# Minibinder design against a bacterial EF-Tu-like domain

The site on this bacterial translation elongation factor EFTu-like domain-containing protein posed a problem of mixed chemistry. Its strands and loops set nonpolar side chains among histidines and charges of both signs, so a binder had to cover the greasy patches while accommodating their polar neighbors. All structures and binding changes described here were predictions of a computational model, not experimental observations.

Target sequence: MVVLGRAEVRATFKIPKHGFIAGCYVVEGEIRRNAKARVLRQTEVKFEGEFASLKHHTEDVREIRQGFECGIGLKGFNDIKVGDQIECFTTELVPVA

Starting 63-residue minibinder: MSAVMRAKIIDIIGFNTFTLRYVGHALRENLEDGGDEEEARRILEDVIRKLIEFAIRKLNEPN

The two are predicted to dock like this:
Amino acid sequence: MVVLGRAEVRATFKIPKHGFIAGCYVVEGEIRRNAKARVLRQTEVKFEGEFASLKHHTEDVREIRQGFECGIGLKGFNDIKVGDQIECFTTELVPVA
Amino acid sequence: MSAVMRAKIIDIIGFNTFTLRYVGHALRENLEDGGDEEEARRILEDVIRKLIEFAIRKLNEPN
């Protein structure tokens, strides 16, 4: 497992046809549309799964670097709250010692 | 004025600008597709309230 980046949730919105969207700011690394997501609330993992959407301004993008705002949708999870962290990671086969 | 307060103001401006661009575009497109005007009004009001809440929260953070 390799952590790629982390975004903080600053607001959430319900938008027609777009669904439930977290308005975020990327604080470390990068967020990649085709990687895995997990929602961290304090010390607890609330969700682990896939991104449904990743937007910068008005466009769908494949990645967002540290220092930029983005809109994040998650597949099958709408219980995102202000203050949550969204961690972006890749899943790899871990060699067994 | 401290560097911390300057950073907070810049963060507020950046995030609120992003939010208005994103949600504003989505609402405008929905209306152009025949979306409900009353729903768009309610969503816009909610977004504006959340922008204000974020700004106040950020300004009041202890640092």

Names such as F13 always denote target residues, while binder residues are given by position. Each mutant was built on and compared with the reference, meaning the best design so far, and its substitutions were carried forward only where stated.

1. The first mutant combined F to H at position 18, in the first helix, with F to R at position 54, in the second. The former ring had rested on H57, E69 and C70, the latter on R10. The pair came out far behind in the prediction. No reliable binding arrangement emerged, perhaps because both sites became more polar and arginine faced a like charge.

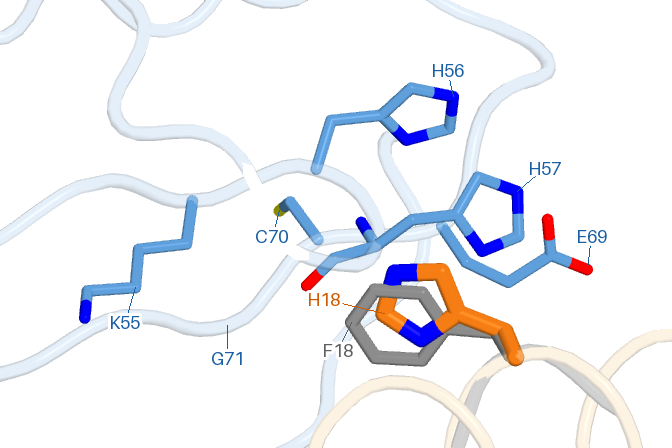
F to H at position 18 near target H57, E69 and C70, with the old side chain gray, the new one orange and target residues blue. Each close-up shows one of several predicted models, with close polar atoms joined by dashes; the text follows the consensus of the predictions, so the two can differ.

2. F to W at position 18 enlarged the ring against H57, E69 and C70, while L to E at position 27 replaced a leucine that grazed P16. The score was essentially unchanged. Tryptophan traded H57 for G71 and glutamate stayed peripheral, suggesting room for a larger ring but little benefit.

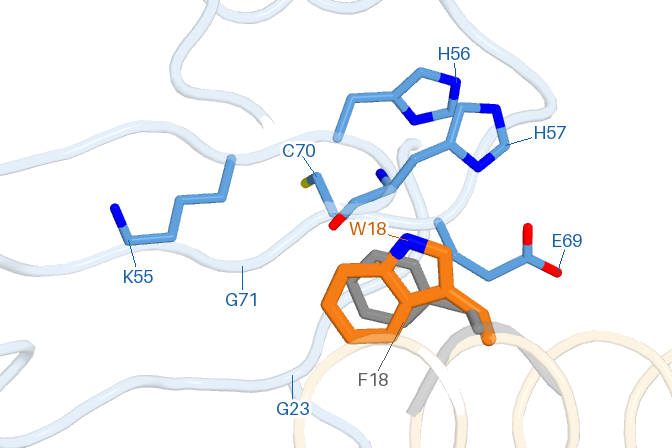
F to W at position 18, with target H57, E69, C70 and G71.

3. F to L at position 18 removed the same ring, and I to Y at position 43 altered a second-helix contact with P16. This was computed to be strongly unfavorable. The binder could not be placed with confidence, leaving no contacts to explain the loss.

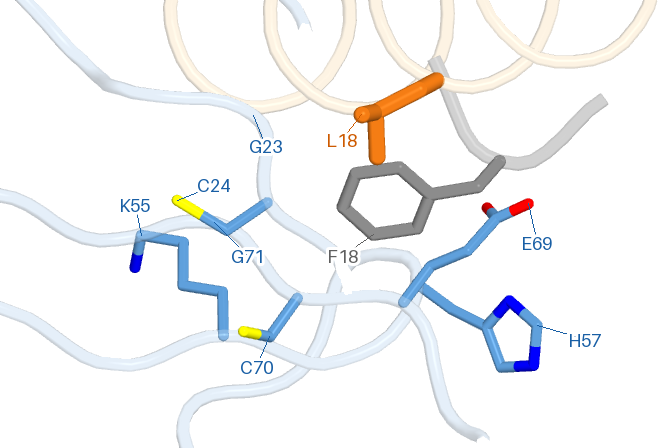
F to L at position 18, beside target H57, E69 and C70.

4. Three substitutions came together: I to P at position 10, N to H at position 30 and E to D at position 38. Only the asparagine had a steady partner, P16. The mutant was about level with the reference in the prediction. Histidine kept that contact, and the other two sites may have been tolerant because they lay off the interface, although proline usually disturbs helices.

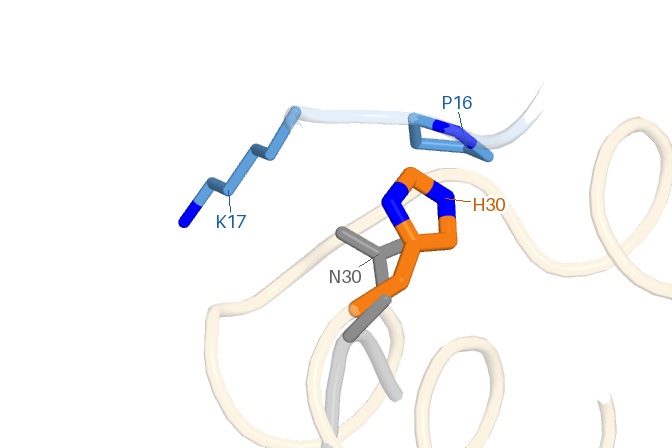
N to H at position 30, with target P16 and K17.

5. F to Q at position 15 replaced a first-helix ring lying across R10, A11, G23 and C24, and L to F at position 27 added bulk near P16. The modelled interface deteriorated sharply. No dependable pose remained, possibly because a polar amide could not stand in for the broad ring.

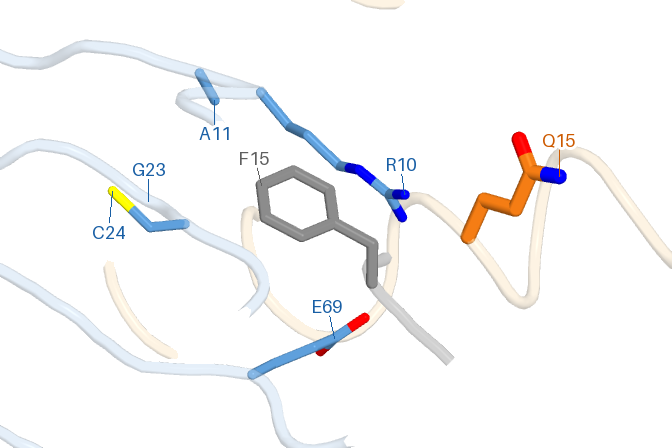
F to Q at position 15, near target R10, A11, G23 and C24.

6. This mutant carried F to Y at position 18, R to D at position 21 and N to Q at position 30. The ring had met H57, E69 and C70, arginine had brushed H57 and T58, and asparagine had touched P16. It was far inferior by the score. Tyrosine hydrogen-bonded to the G71 backbone, but positions 15, 22 and 26 lost contacts, hinting that the helix had shifted.

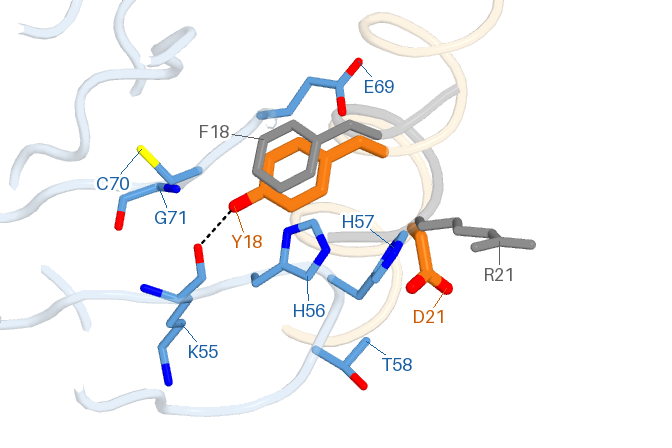
F to Y at position 18 and R to D at position 21, with target H57, T58, E69 and G71.

7. F to L at position 15 shrank the side chain over R10, A11, G23 and C24, while D to E at position 33 lengthened the salt-bridge partner of K17. The prediction put the mutant far behind. Its placement was uncertain, plausibly because leucine covered too little of the strand surface.

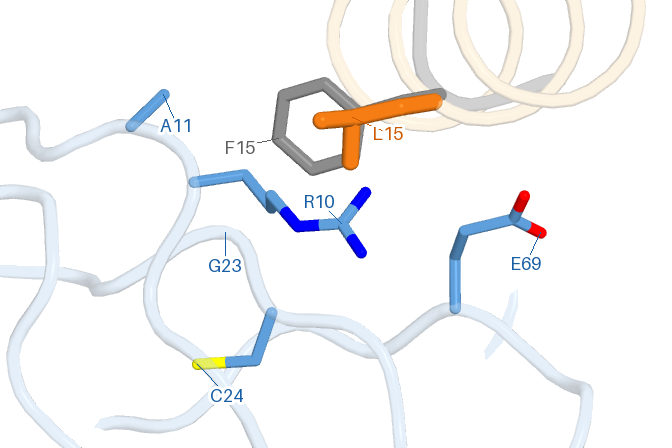
F to L at position 15, beside target R10, A11, G23 and C24.

8. G to R at position 14 added a side chain where the first helix had scarcely reached E69, and N to F at position 30 changed a contact with P16. The modelled interface improved, and this mutant became the reference. Arginine formed a salt bridge with E69 and a hydrogen bond to the G67 backbone, while phenylalanine lay against P16. Charge pairing, nonpolar packing or both apparently outweighed a lost salt bridge between position 11 and R10.

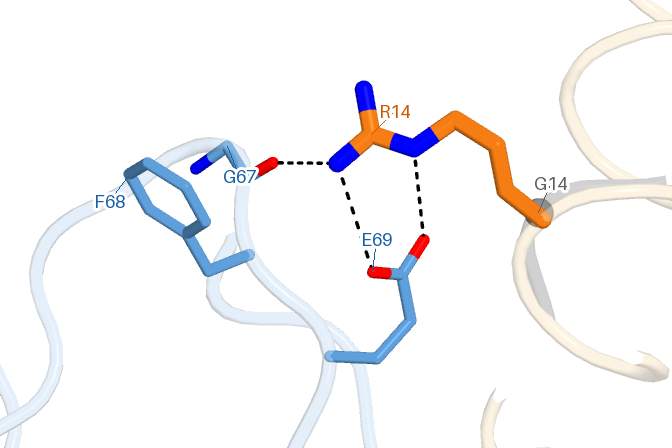
G to R at position 14, with target G67, F68 and E69.

9. R to N at position 21 was paired with R to K at position 57. In the new reference, the first arginine hydrogen-bonded to H57, and the second bonded to the R10 backbone and touched V82. The pair was computed to be unfavorable. Asparagine preserved the H57 bond, whereas lysine only skimmed V82, making the lost backbone bond the likelier cause.

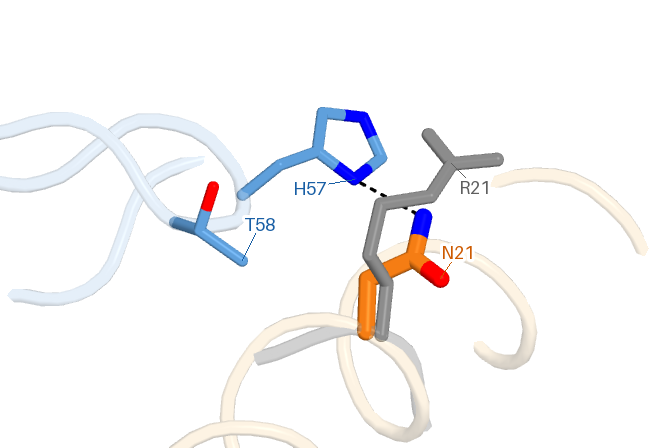
R to N at position 21, near target H57 and T58.

10. Y to Q at position 22 and A to I at position 26 changed two neighbors of H18. Tyrosine had hydrogen-bonded to it and also leaned on I21 and K55. The mutant was markedly inferior by the score. Both new residues made only glancing contacts and position 33 lost its K17 salt bridge, suggesting a looser fit.

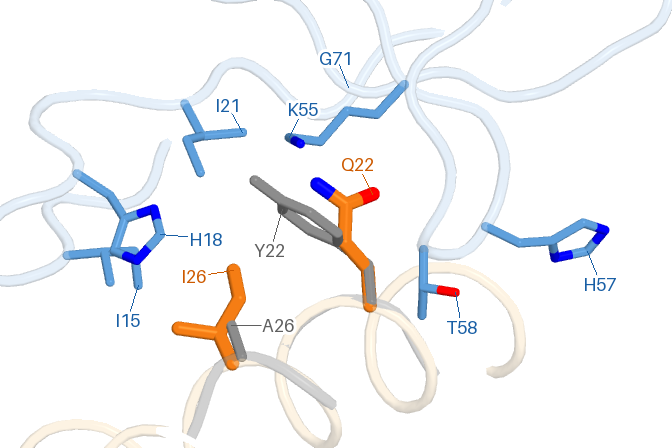
Y to Q at position 22 and A to I at position 26, with target I15, H18, I21 and K55.

11. F to M at position 15 came with V to I at position 23 and F to Y at position 30. The first had spanned R10, A11, G23, C24 and E69, and the others had touched I15 and P16, respectively. The modelled interface deteriorated greatly. Methionine let go of A11 and C24 while the other sites kept their partners, which pointed to position 15 without isolating it.

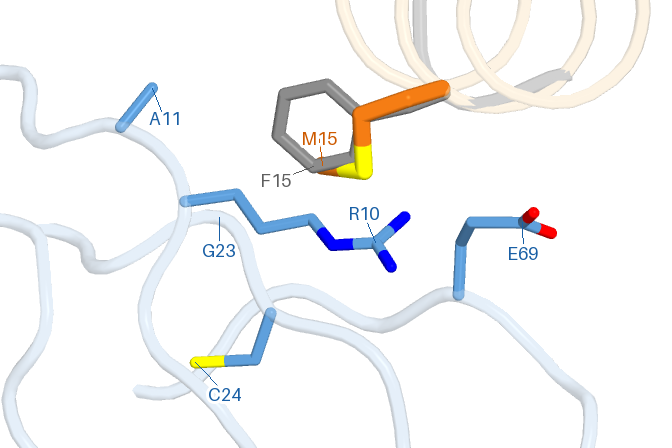
F to M at position 15, beside target R10, A11, G23, C24 and E69.

12. The substitutions were F to M at position 18, H to D at position 25 and K to A at position 50. Phenylalanine had contacted H56, H57, E69 and C70, histidine had met T58, and lysine had lain on F13 while bonding to the T12 backbone. The mutant came out behind in the prediction. Methionine retained only H57, aspartate stayed on T58, and alanine lost the hydrogen bond, so the cost may have been shared.

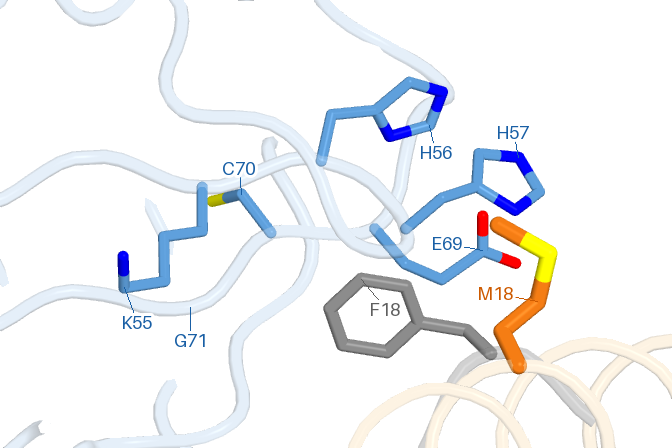
F to M at position 18, with target H56, H57, E69 and C70.

13. F to V at position 18 removed the ring from H56, H57, E69 and C70, and R to M at position 57 replaced the donor to the R10 backbone. The result was inferior by the score. Valine reached only H57, and positions 14 and 57 lost their bonds to the target backbone, any of which could have contributed.

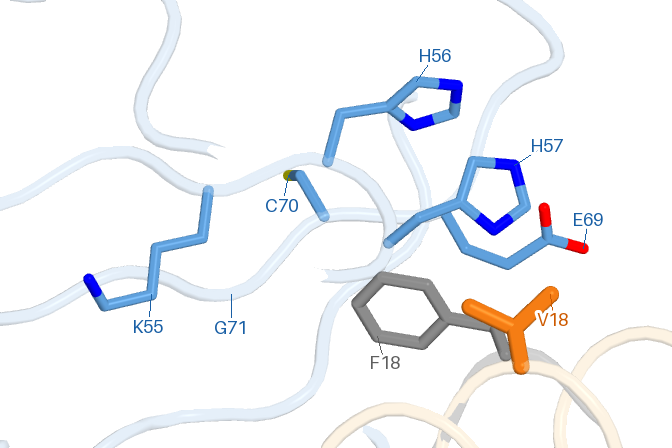
F to V at position 18, near target H56, H57, E69 and C70.

14. F to I at position 18 exchanged that ring again, alongside I to Q at position 43, which had touched P16. These were computed to be highly unfavorable. No trustworthy complex was obtained, so a poor fit of branched isoleucine was only one possible explanation.

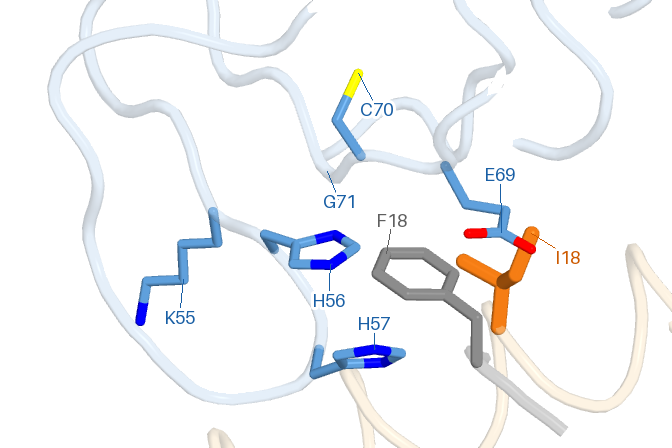
F to I at position 18, beside target H56, H57, E69 and C70.

15. Y to M at position 22, D to S at position 33 and I to T at position 43 were made together. Tyrosine had engaged H18, I21 and K55, aspartate had paired with K17, and isoleucine had met P16. The mutant came out ahead in the prediction and became the reference. Methionine settled against I21, K55 and G71, threonine kept P16, and serine had no steady partner. Positions 27, 30 and 39 gained contacts with the P16 and K17 loop, which may have offset the lost polar bonds.

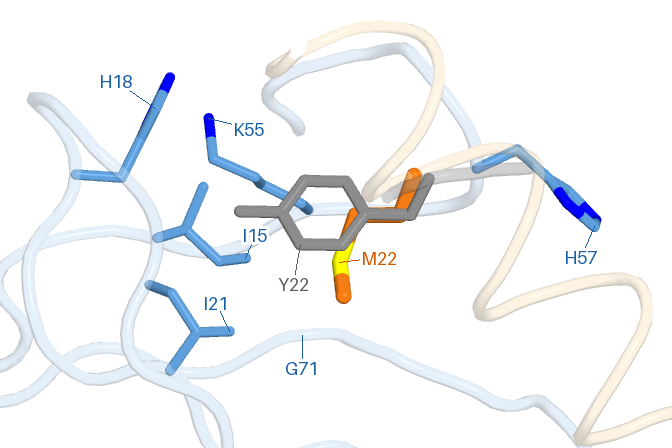
Y to M at position 22, with target H18, I21, K55 and G71.

16. F to M at position 18, facing H56, H57, E69 and C70, was joined by T to V at position 19, facing F13. The mutant was superior by the score and was carried forward. Unlike in mutant 12, methionine kept all the ring's partners, and position 15 gained C24 and E69. Valine, with a methyl in place of a hydroxyl, probably suited nonpolar F13, though neither substitution was tested alone.

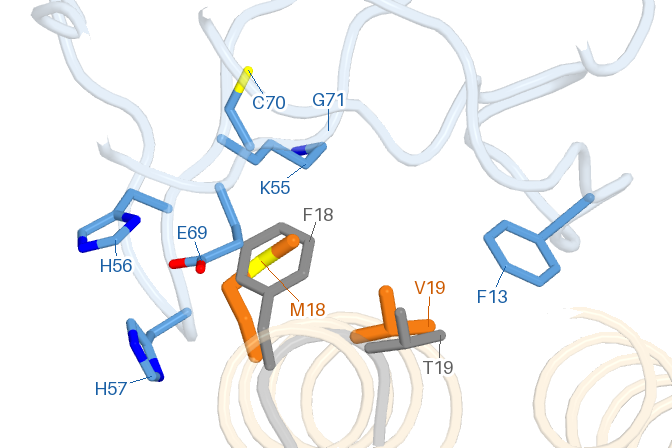
F to M at position 18 and T to V at position 19, with target F13, H56, H57, E69 and C70.

17. M to F at position 18 and M to Y at position 22 restored the original rings. One methionine had touched H56, H57, E69 and C70, the other I21, K55 and G71. The modelled interface deteriorated. Phenylalanine made the same contacts and tyrosine regained its H18 bond, but position 22 lost G71 and position 21 lost T58. The flexible methionines, as a pair, seemed to fit this background better.

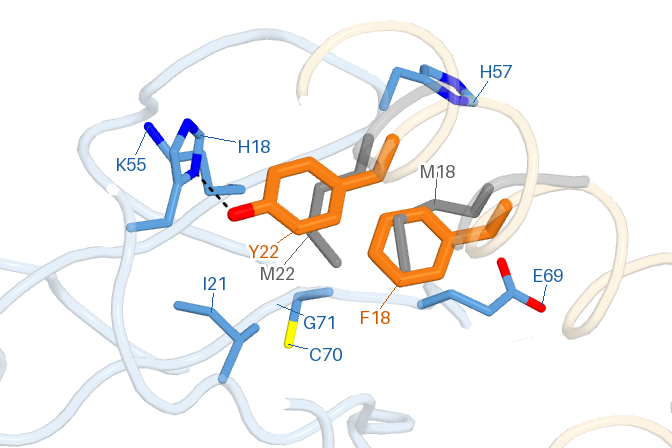
M to F at position 18 and M to Y at position 22, near target H18, I21, K55, H57 and E69.

The best design overall was mutant 16, which accumulated the substitutions of mutants 8, 15 and 16. It came out far ahead of the start in the prediction, with a confidently modelled interface.

Final sequence: MSAVMRAKIIDIIRFNTMVLRMVGHALREFLESGGDEEEARRTLEDVIRKLIEFAIRKLNEPN

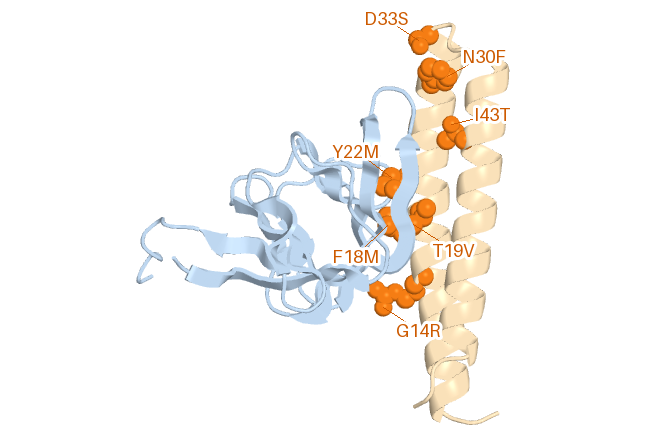
The final complex, with the target pale blue, the binder pale orange and side chains that differ from the start as orange spheres.

The predictions favored a nonpolar face on the first helix: F at position 15 over R10, A11, G23 and C24, M at position 18 against H56, H57, E69 and C70, V at position 19 on F13, and M at position 22 against I21, K55 and G71. Around it they favored R at position 14 to pair with E69, F at position 30 on the P16 loop, and K at position 50 and R at position 57 to bond with the target backbone.

The combinations to avoid, by the same predictions, replaced the ring at position 15, put H, Y or a branched aliphatic residue at position 18, placed Q at position 22, or removed the donors at positions 50 and 57. Because every mutant carried several substitutions, each single-position preference remained an inference.